# A minibinder on the surface of an Acidobacteriota oxidoreductase

The surface covered by this binder, on an oxidoreductase from an Acidobacteriota bacterium, consisted of strands rich in isoleucine, valine and leucine, the helices flanking them, and a rim of polar loops. All structures and effects on binding described here were computed with a model, not measured.

The target sequence, possibly one domain of the protein: MELTGKVAVVTGASMGIGEAIAKIFAENGANVVLLSRDAGRAEAARARVGFSERTLALACDVRHREEIDRVISLTLHHLEHIDIWVNNAGHGLIDSVSRMDMAACRDLFETNLFGAIAAMQAVLPVMKQQNSGTIINISSVAGHVPLAYGGAYSGTKFALNAMGKAAQTEMFT

The starting binder, 71 residues long: SEEERLRRRYREELLEATERIGAAIQNAESEAEIRAALAVLIDLLASGRLRSASSSLGPEEAREAMRRWAR

The binder's first helix lay against the target's T134, I136 and F172, and a short strand ran past target I138 to S140. Its second helix covered target I21, I24 and F25, and a loop led to a third helix resting on target L56 and L79. Each mutant was made from, and compared with, the best design up to that point, called the parent.

## Mutant 1: T18L, P59A and M66S

By the model's reckoning, the T18L, P59A, M66S mutant was a weaker binder than the parent. In the parent, T18 touched target I136, P59 met target T4, and M66 lay among target N31, R54, T55, L56 and L79. The mutant could not be placed reliably. Serine may have been too small and polar to replace methionine, but the three effects were not separated.

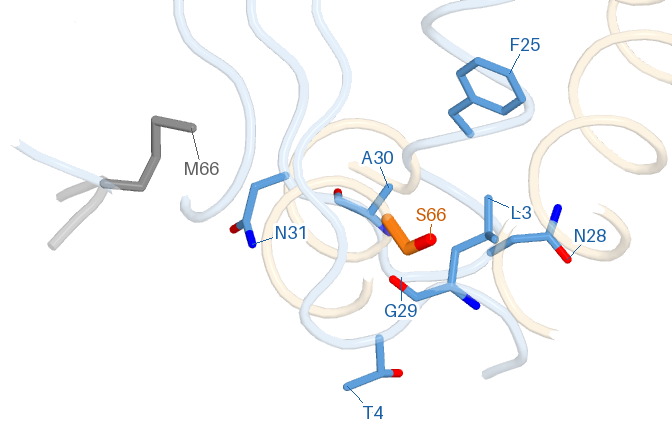
M66S laid onto the parent's pose near target L3, T4, F25 and N31, with the old side chain gray, the new one orange and target residues blue. Each close-up shows one of several predicted models, with close polar atoms joined by dashes; the discussion ignores those that don't recur across predictions.

## Mutant 2: R7Y and S55D

R7Y with S55D was judged likely to be detrimental to binding. The binder's R7, in the first helix, only grazed target N131, and its loop residue S55 only grazed target H81. Both mutations made the binder more negative, but such marginal contacts did not explain why the mutant lacked a dependable pose.

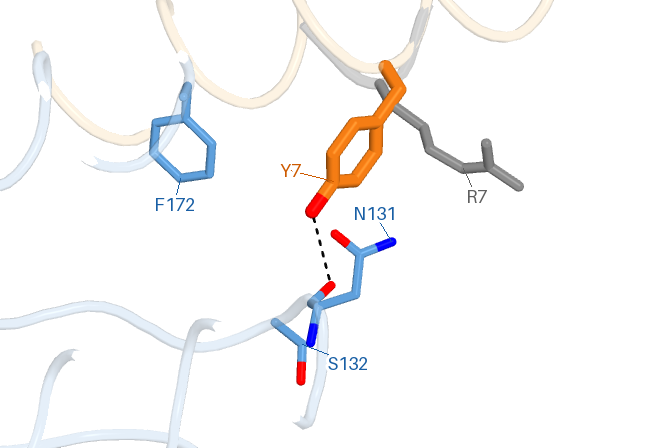
R7Y beside target N131, S132 and F172.

## Mutant 3: A23I

With A23I introduced, binding was predicted to improve. Alanine at this position in the binder's strand had scarcely reached target S139 and H144, whereas isoleucine packed against H144, probably because its larger side chain spanned the gap to the ring. Farther away, binder W69 gained a hydrogen bond to target H78, and binder R51 no longer sat near the like charge of target K6. This mutant became the parent.

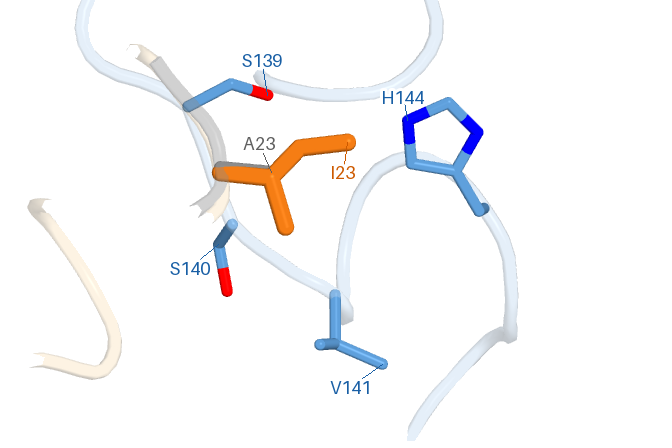
A23I with target S139, S140, V141 and H144.

## Mutant 4: R35I, G48D and A70W

When R35I, G48D and A70W were applied, the computed association weakened greatly, and no trustworthy pose emerged. The parent's R35, in the second helix, had lain against target I24 and formed a salt bridge with target E27, which isoleucine cannot do. Its G48 had no steady partner, and its A70 just brushed target R46, S52, T55 and L56. The lost charge pair, a less flexible loop or crowding by tryptophan could each have contributed.

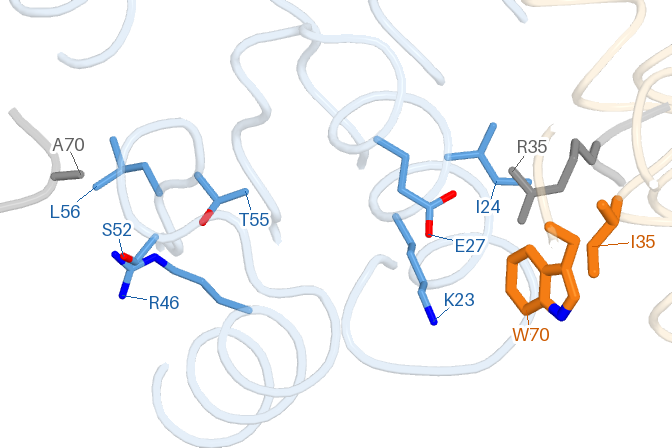
R35I and A70W with target K23, I24, E27, R46 and L56.

## Mutant 5: L50Y

The model rated the L50Y mutant a stronger binder than the parent. Leucine in this binder loop had made only glancing contact with target S132, and tyrosine found no lasting partner, so direct contacts did not account for the gain. L50Y was carried forward alongside A23I.

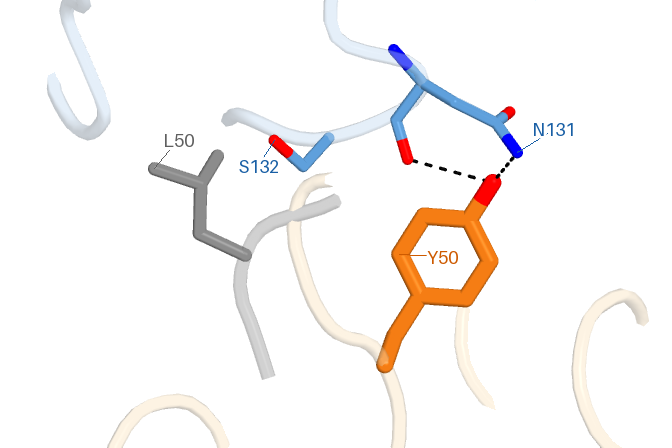
L50Y near target N131 and S132, with the parent laid onto the mutant's pose.

## Mutant 6: E29D

E29D appeared, in the prediction, neutral for binding. Neither glutamate nor aspartate held a steady contact from this loop just after the binder's strand, which was consistent with a shorter side chain of the same charge mattering little. Binder S55 gained a hydrogen bond to target E80, but the parent was kept.

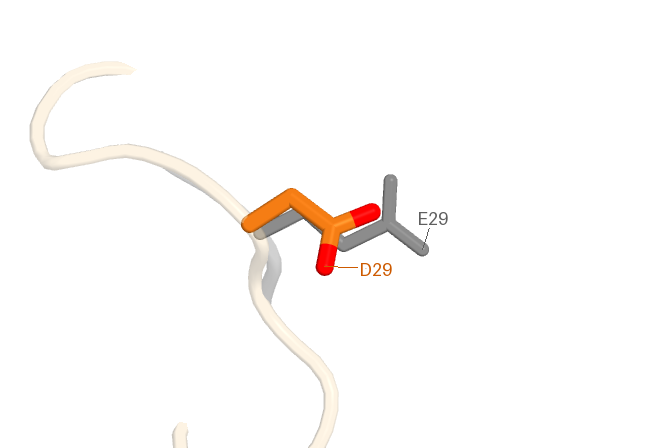
E29D, with no target residue close enough to be drawn.

## Mutant 7: W69Y

Once W69Y was introduced, binding was expected to weaken sharply. From the binder's third helix, tryptophan had filled a largely hydrophobic pocket of target V33, L56, L58, L74, T75, H78 and L79, and had hydrogen-bonded to H78. Tyrosine kept no steady contact, and the binder shifted, losing the hydrogen bond from its R11 to target N131. The broad indole ring evidently provided an anchor that the smaller phenol could not.

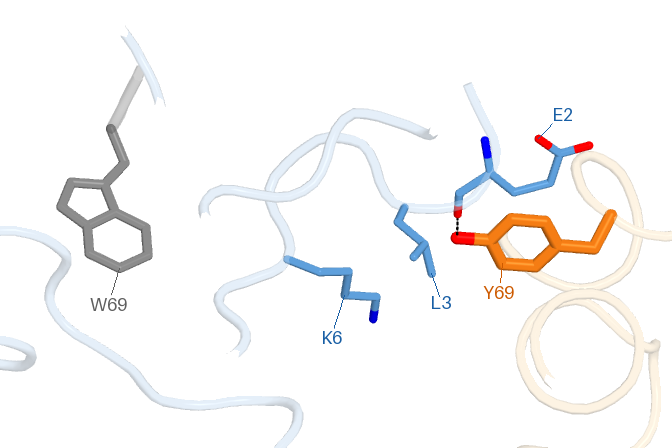
W69Y near target E2, L3 and K6, with the parent laid onto the mutant's pose.

## Mutant 8: M66F

With M66F applied, the modelled hold on the target weakened. Phenylalanine, in the binder's third helix, kept all of methionine's partners and also reached target V32 and V33. Touching more residues thus did not ensure a better fit, and a flexible chain may have suited this site better than a rigid ring.

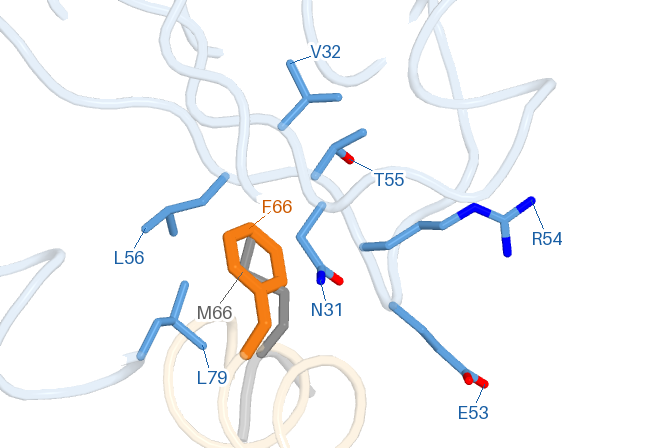
M66F among target N31, V32, R54, T55, L56 and L79.

## Mutant 9: L14A, R51H and S52E

As the model saw it, the L14A, R51H, S52E mutant was a far weaker binder than the parent. Binder L14 had rested on target T134, while in the binder's loop R51 had no regular partner and S52 skimmed target Q130 and S132. The mutant's placement was uncertain. Truncating the leucine plausibly removed useful packing from the first helix, although the loop's altered charge might equally have been responsible.

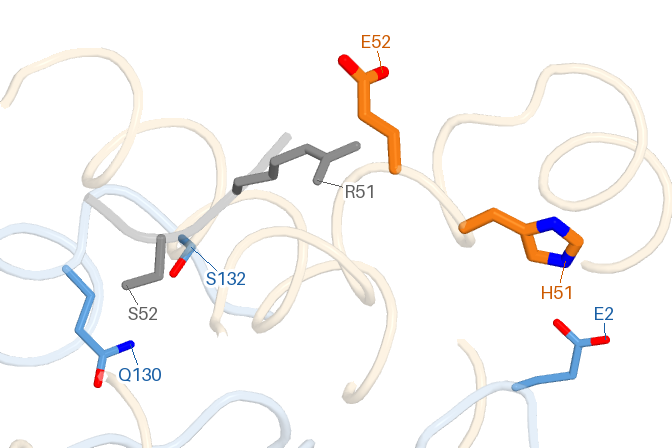
S52E and R51H laid onto the parent's pose, near target E2, Q130 and S132.

## Mutant 10: Q26V and W69F

Q26V with W69F was predicted to be highly detrimental to binding. In the binder's strand, valine packed against target I138, S139 and S140 but gave up glutamine's hydrogen bond to target Y153. Phenylalanine stayed in tryptophan's pocket, yet lost the contact with target V33 and the hydrogen bond to target H78. Each mutation removed a polar interaction, and neither could be blamed alone.

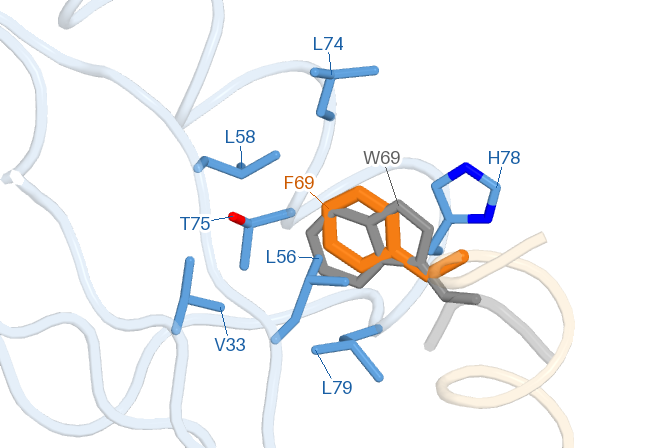
W69F among target V33, L56, L58, L74 and H78.

## Mutant 11: T18I and I25L

When T18I and I25L were introduced, predicted binding fell steeply. Binder position 18 kept target I136 but lost T134. In the strand, binder I25 had contacted target I17, I21 and I138, whereas leucine reached only I17. Since leucine and isoleucine differ only in branching, shape may have mattered here, though the loss of threonine's hydroxyl could also have counted. The parent still carried only A23I and L50Y.

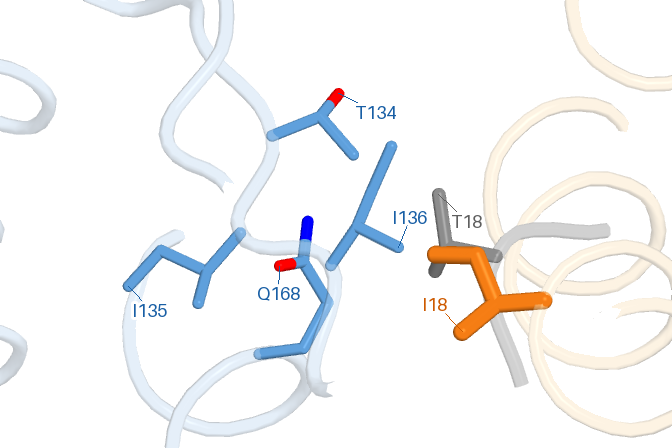
T18I with target T134, I135, I136 and Q168.

## Mutant 12: I21G and L45I

When I21G and L45I were applied, the computed association strengthened greatly. Binder I21, in the first helix, had lightly touched target I136, and glycine instead brushed target N131. In the second helix, position 45 kept target L3 and exchanged target I84 for K6.

The larger change was a shift of the whole pose. The backbone of binder G22 now bonded to that of target G133, and binder E16 and R20 replaced R11 against target F172. Glycine's conformational freedom may have let the adjoining strand pair with the target in a new register, although this mutant alone could not apportion credit. Both mutations were carried forward.

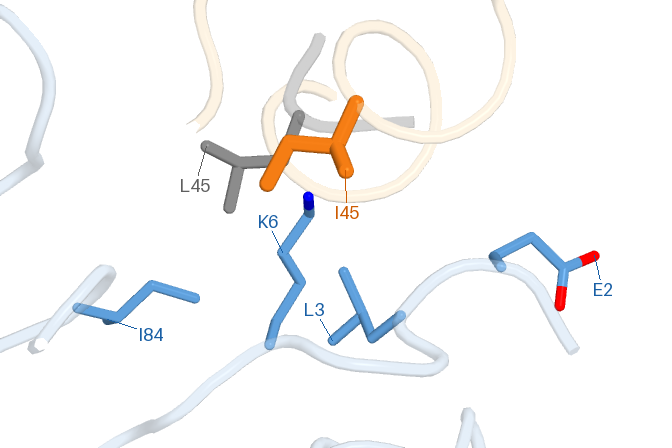
L45I with target E2, L3, K6 and I84.

## Mutant 13: Q26I, N27Q and A28V

By the model's estimate, the Q26I, N27Q, A28V mutant bound more strongly than the parent. In the shifted pose, binder positions 26 and 28 made backbone hydrogen bonds along target I135, N137 and S139. These persisted, while isoleucine added packing against target I136, and valine against I136 and I138. Binder Q27 kept asparagine's hydrogen bond to target N137 and traded one to the backbone of target N161 for packing against N137, N161 and G164.

Beta-branched residues favor strands and probably suited this hydrophobic face, but no mutation was tested singly. All three entered the parent.

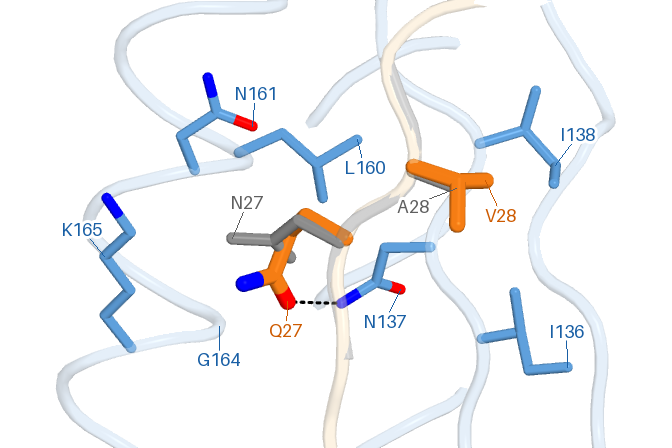
N27Q and A28V with target I136, N137, I138, N161 and G164.

## Mutant 14: E29A, S56P and W69F

Together, E29A, S56P and W69F were judged likely to harm binding. Binder E29 now lay in the interface, and alanine forfeited its hydrogen bonds to target H144 and N161. Proline, lacking both a hydroxyl and an amide hydrogen, lost the bonds from binder S56 to target E80. Phenylalanine again fell short of target V33. Any of these losses might have caused the decline.

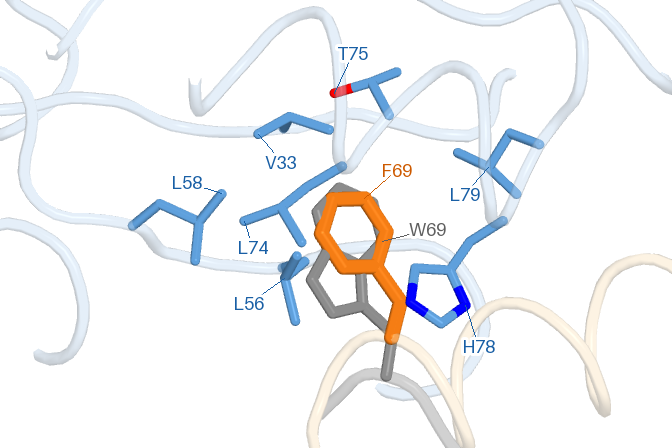
W69F with target V33, L56, L74, T75, H78 and L79.

## Mutant 15: E29D

With E29D introduced into this later parent, binding was expected to stay about the same. Aspartate retained the packing against target S140, the backbone bond with V141 and the hydrogen bond to H144. It lost the packing against target H144 and the bond to N161, which suggested that glutamate's extra reach was dispensable. The parent was unchanged.

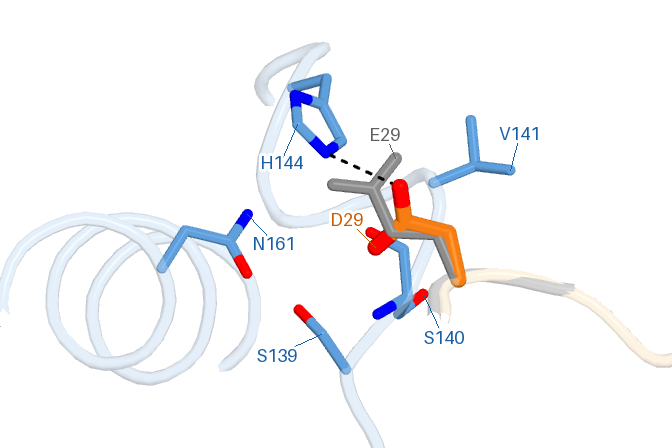
E29D beside target S140, V141, H144 and N161.

## Mutant 16: E29D and E31A

With E29D and E31A applied, the modelled association persisted essentially unchanged. Aspartate again hydrogen-bonded to target H144, and here also to the backbone of target S140. Position 31, in the binder's second helix, had no stable contact as either glutamate or alanine, so its charge seemed unimportant in this pose. Neither mutation was retained.

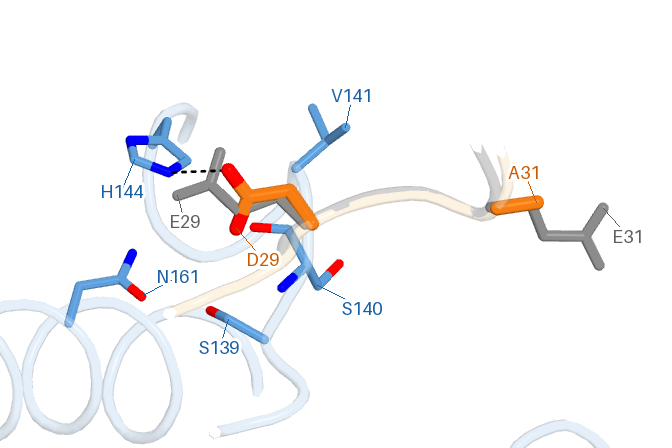
E29D and E31A, with target S139, S140, V141, H144 and N161.

## Mutant 17: I45L

By the model's reckoning, the I45L mutant was as good a binder as the parent. The restored leucine lay against target L3 and K6 just as isoleucine had, although binder E16 lost touch with target F172. This reversion pointed to I21G as the likelier source of the gain in mutant 12, with the caveat that the strand had since changed. The parent kept I45.

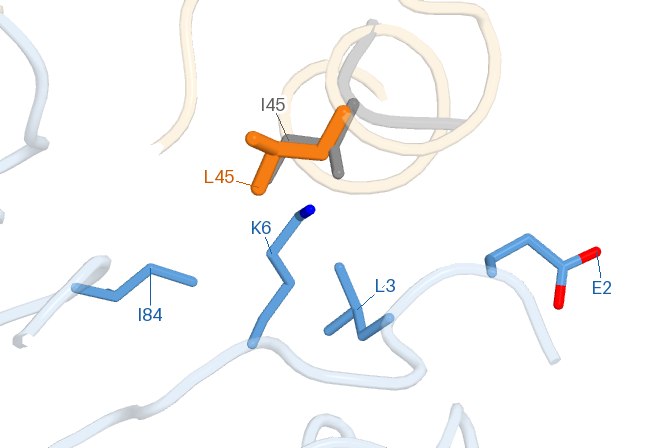
I45L with target E2, L3, K6 and I84.

## Mutant 18: A53L and A65Y

A53L with A65Y was predicted to be severely detrimental to binding. In the binder's loop, A53 had nestled against target H81 and Q130, its backbone bonded to target S132, whereas leucine made only faint contacts there. Tyrosine in the third helix packed against target H78, which alanine had hardly reached, but binder L57, P59 and M66 parted from target L79, T4 and R54, respectively. Added bulk at either site may have pried this region away.

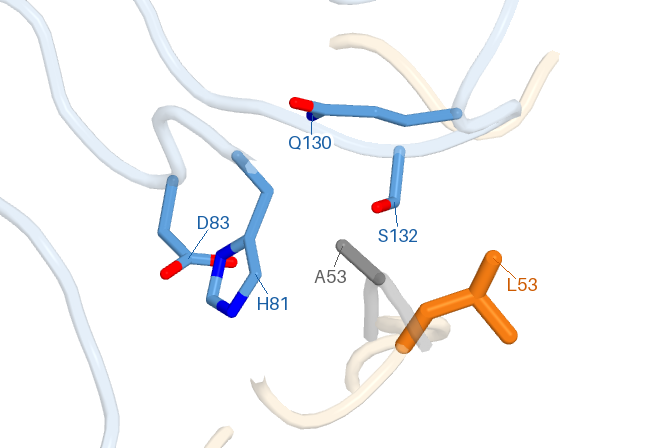
A53L near target H81, D83, Q130 and S132.

## The resulting design and the target's preferences

The best design overall was mutant 13, which carried I21G, A23I, Q26I, N27Q, A28V, L45I and L50Y. It was predicted to bind far better than the starting design, and its interface was modelled with confidence.

Its sequence: SEEERLRRRYREELLEATERGGIAIIQVESEAEIRAALAVLIDLIASGRYRSASSSLGPEEAREAMRRWAR

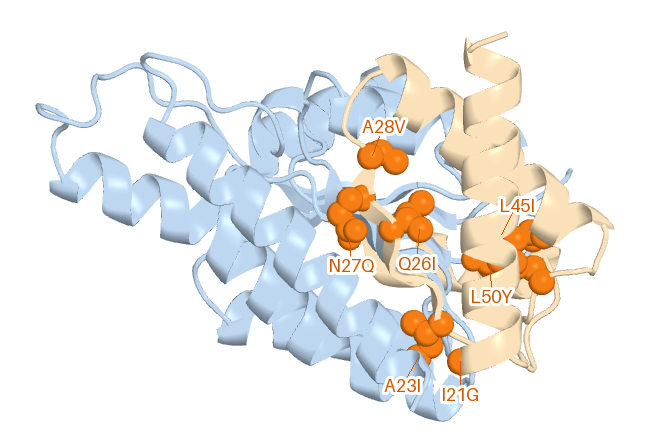
The final complex, with the target pale blue, the binder pale orange and side chains that differ from the start as orange spheres.

The predictions favored a binder strand paired backbone to backbone with the target from G133 to V141, preceded by glycine at binder position 21. On one face, the binder's beta-branched I26 and V28 covered target I136 and I138. On the other, its hydrophobic I23 and I25 met target helix residues including L124, M127 and A167, and its polar Q27 bonded to target N137. Either acidic residue served at binder position 29, beside target H144.

Elsewhere, the favored design placed aliphatic side chains at positions 34, 38, 41, 42 and 45, with leucine or isoleucine acceptable at the last. Tyrosine was preferred at 50 and ultimately bonded to target T134. In the third helix, single mutations gave the clearest guidance: flexible methionine at 66, and tryptophan at 69 to fill the pocket around target V33, L56 and L74.

The predictions disfavored a smaller ring at binder position 69 and phenylalanine at 66. Less certainly, because the mutations came in groups, they also argued against adding bulk at 53 and 65 or removing the hydrogen-bonding side chains at 29 and 56.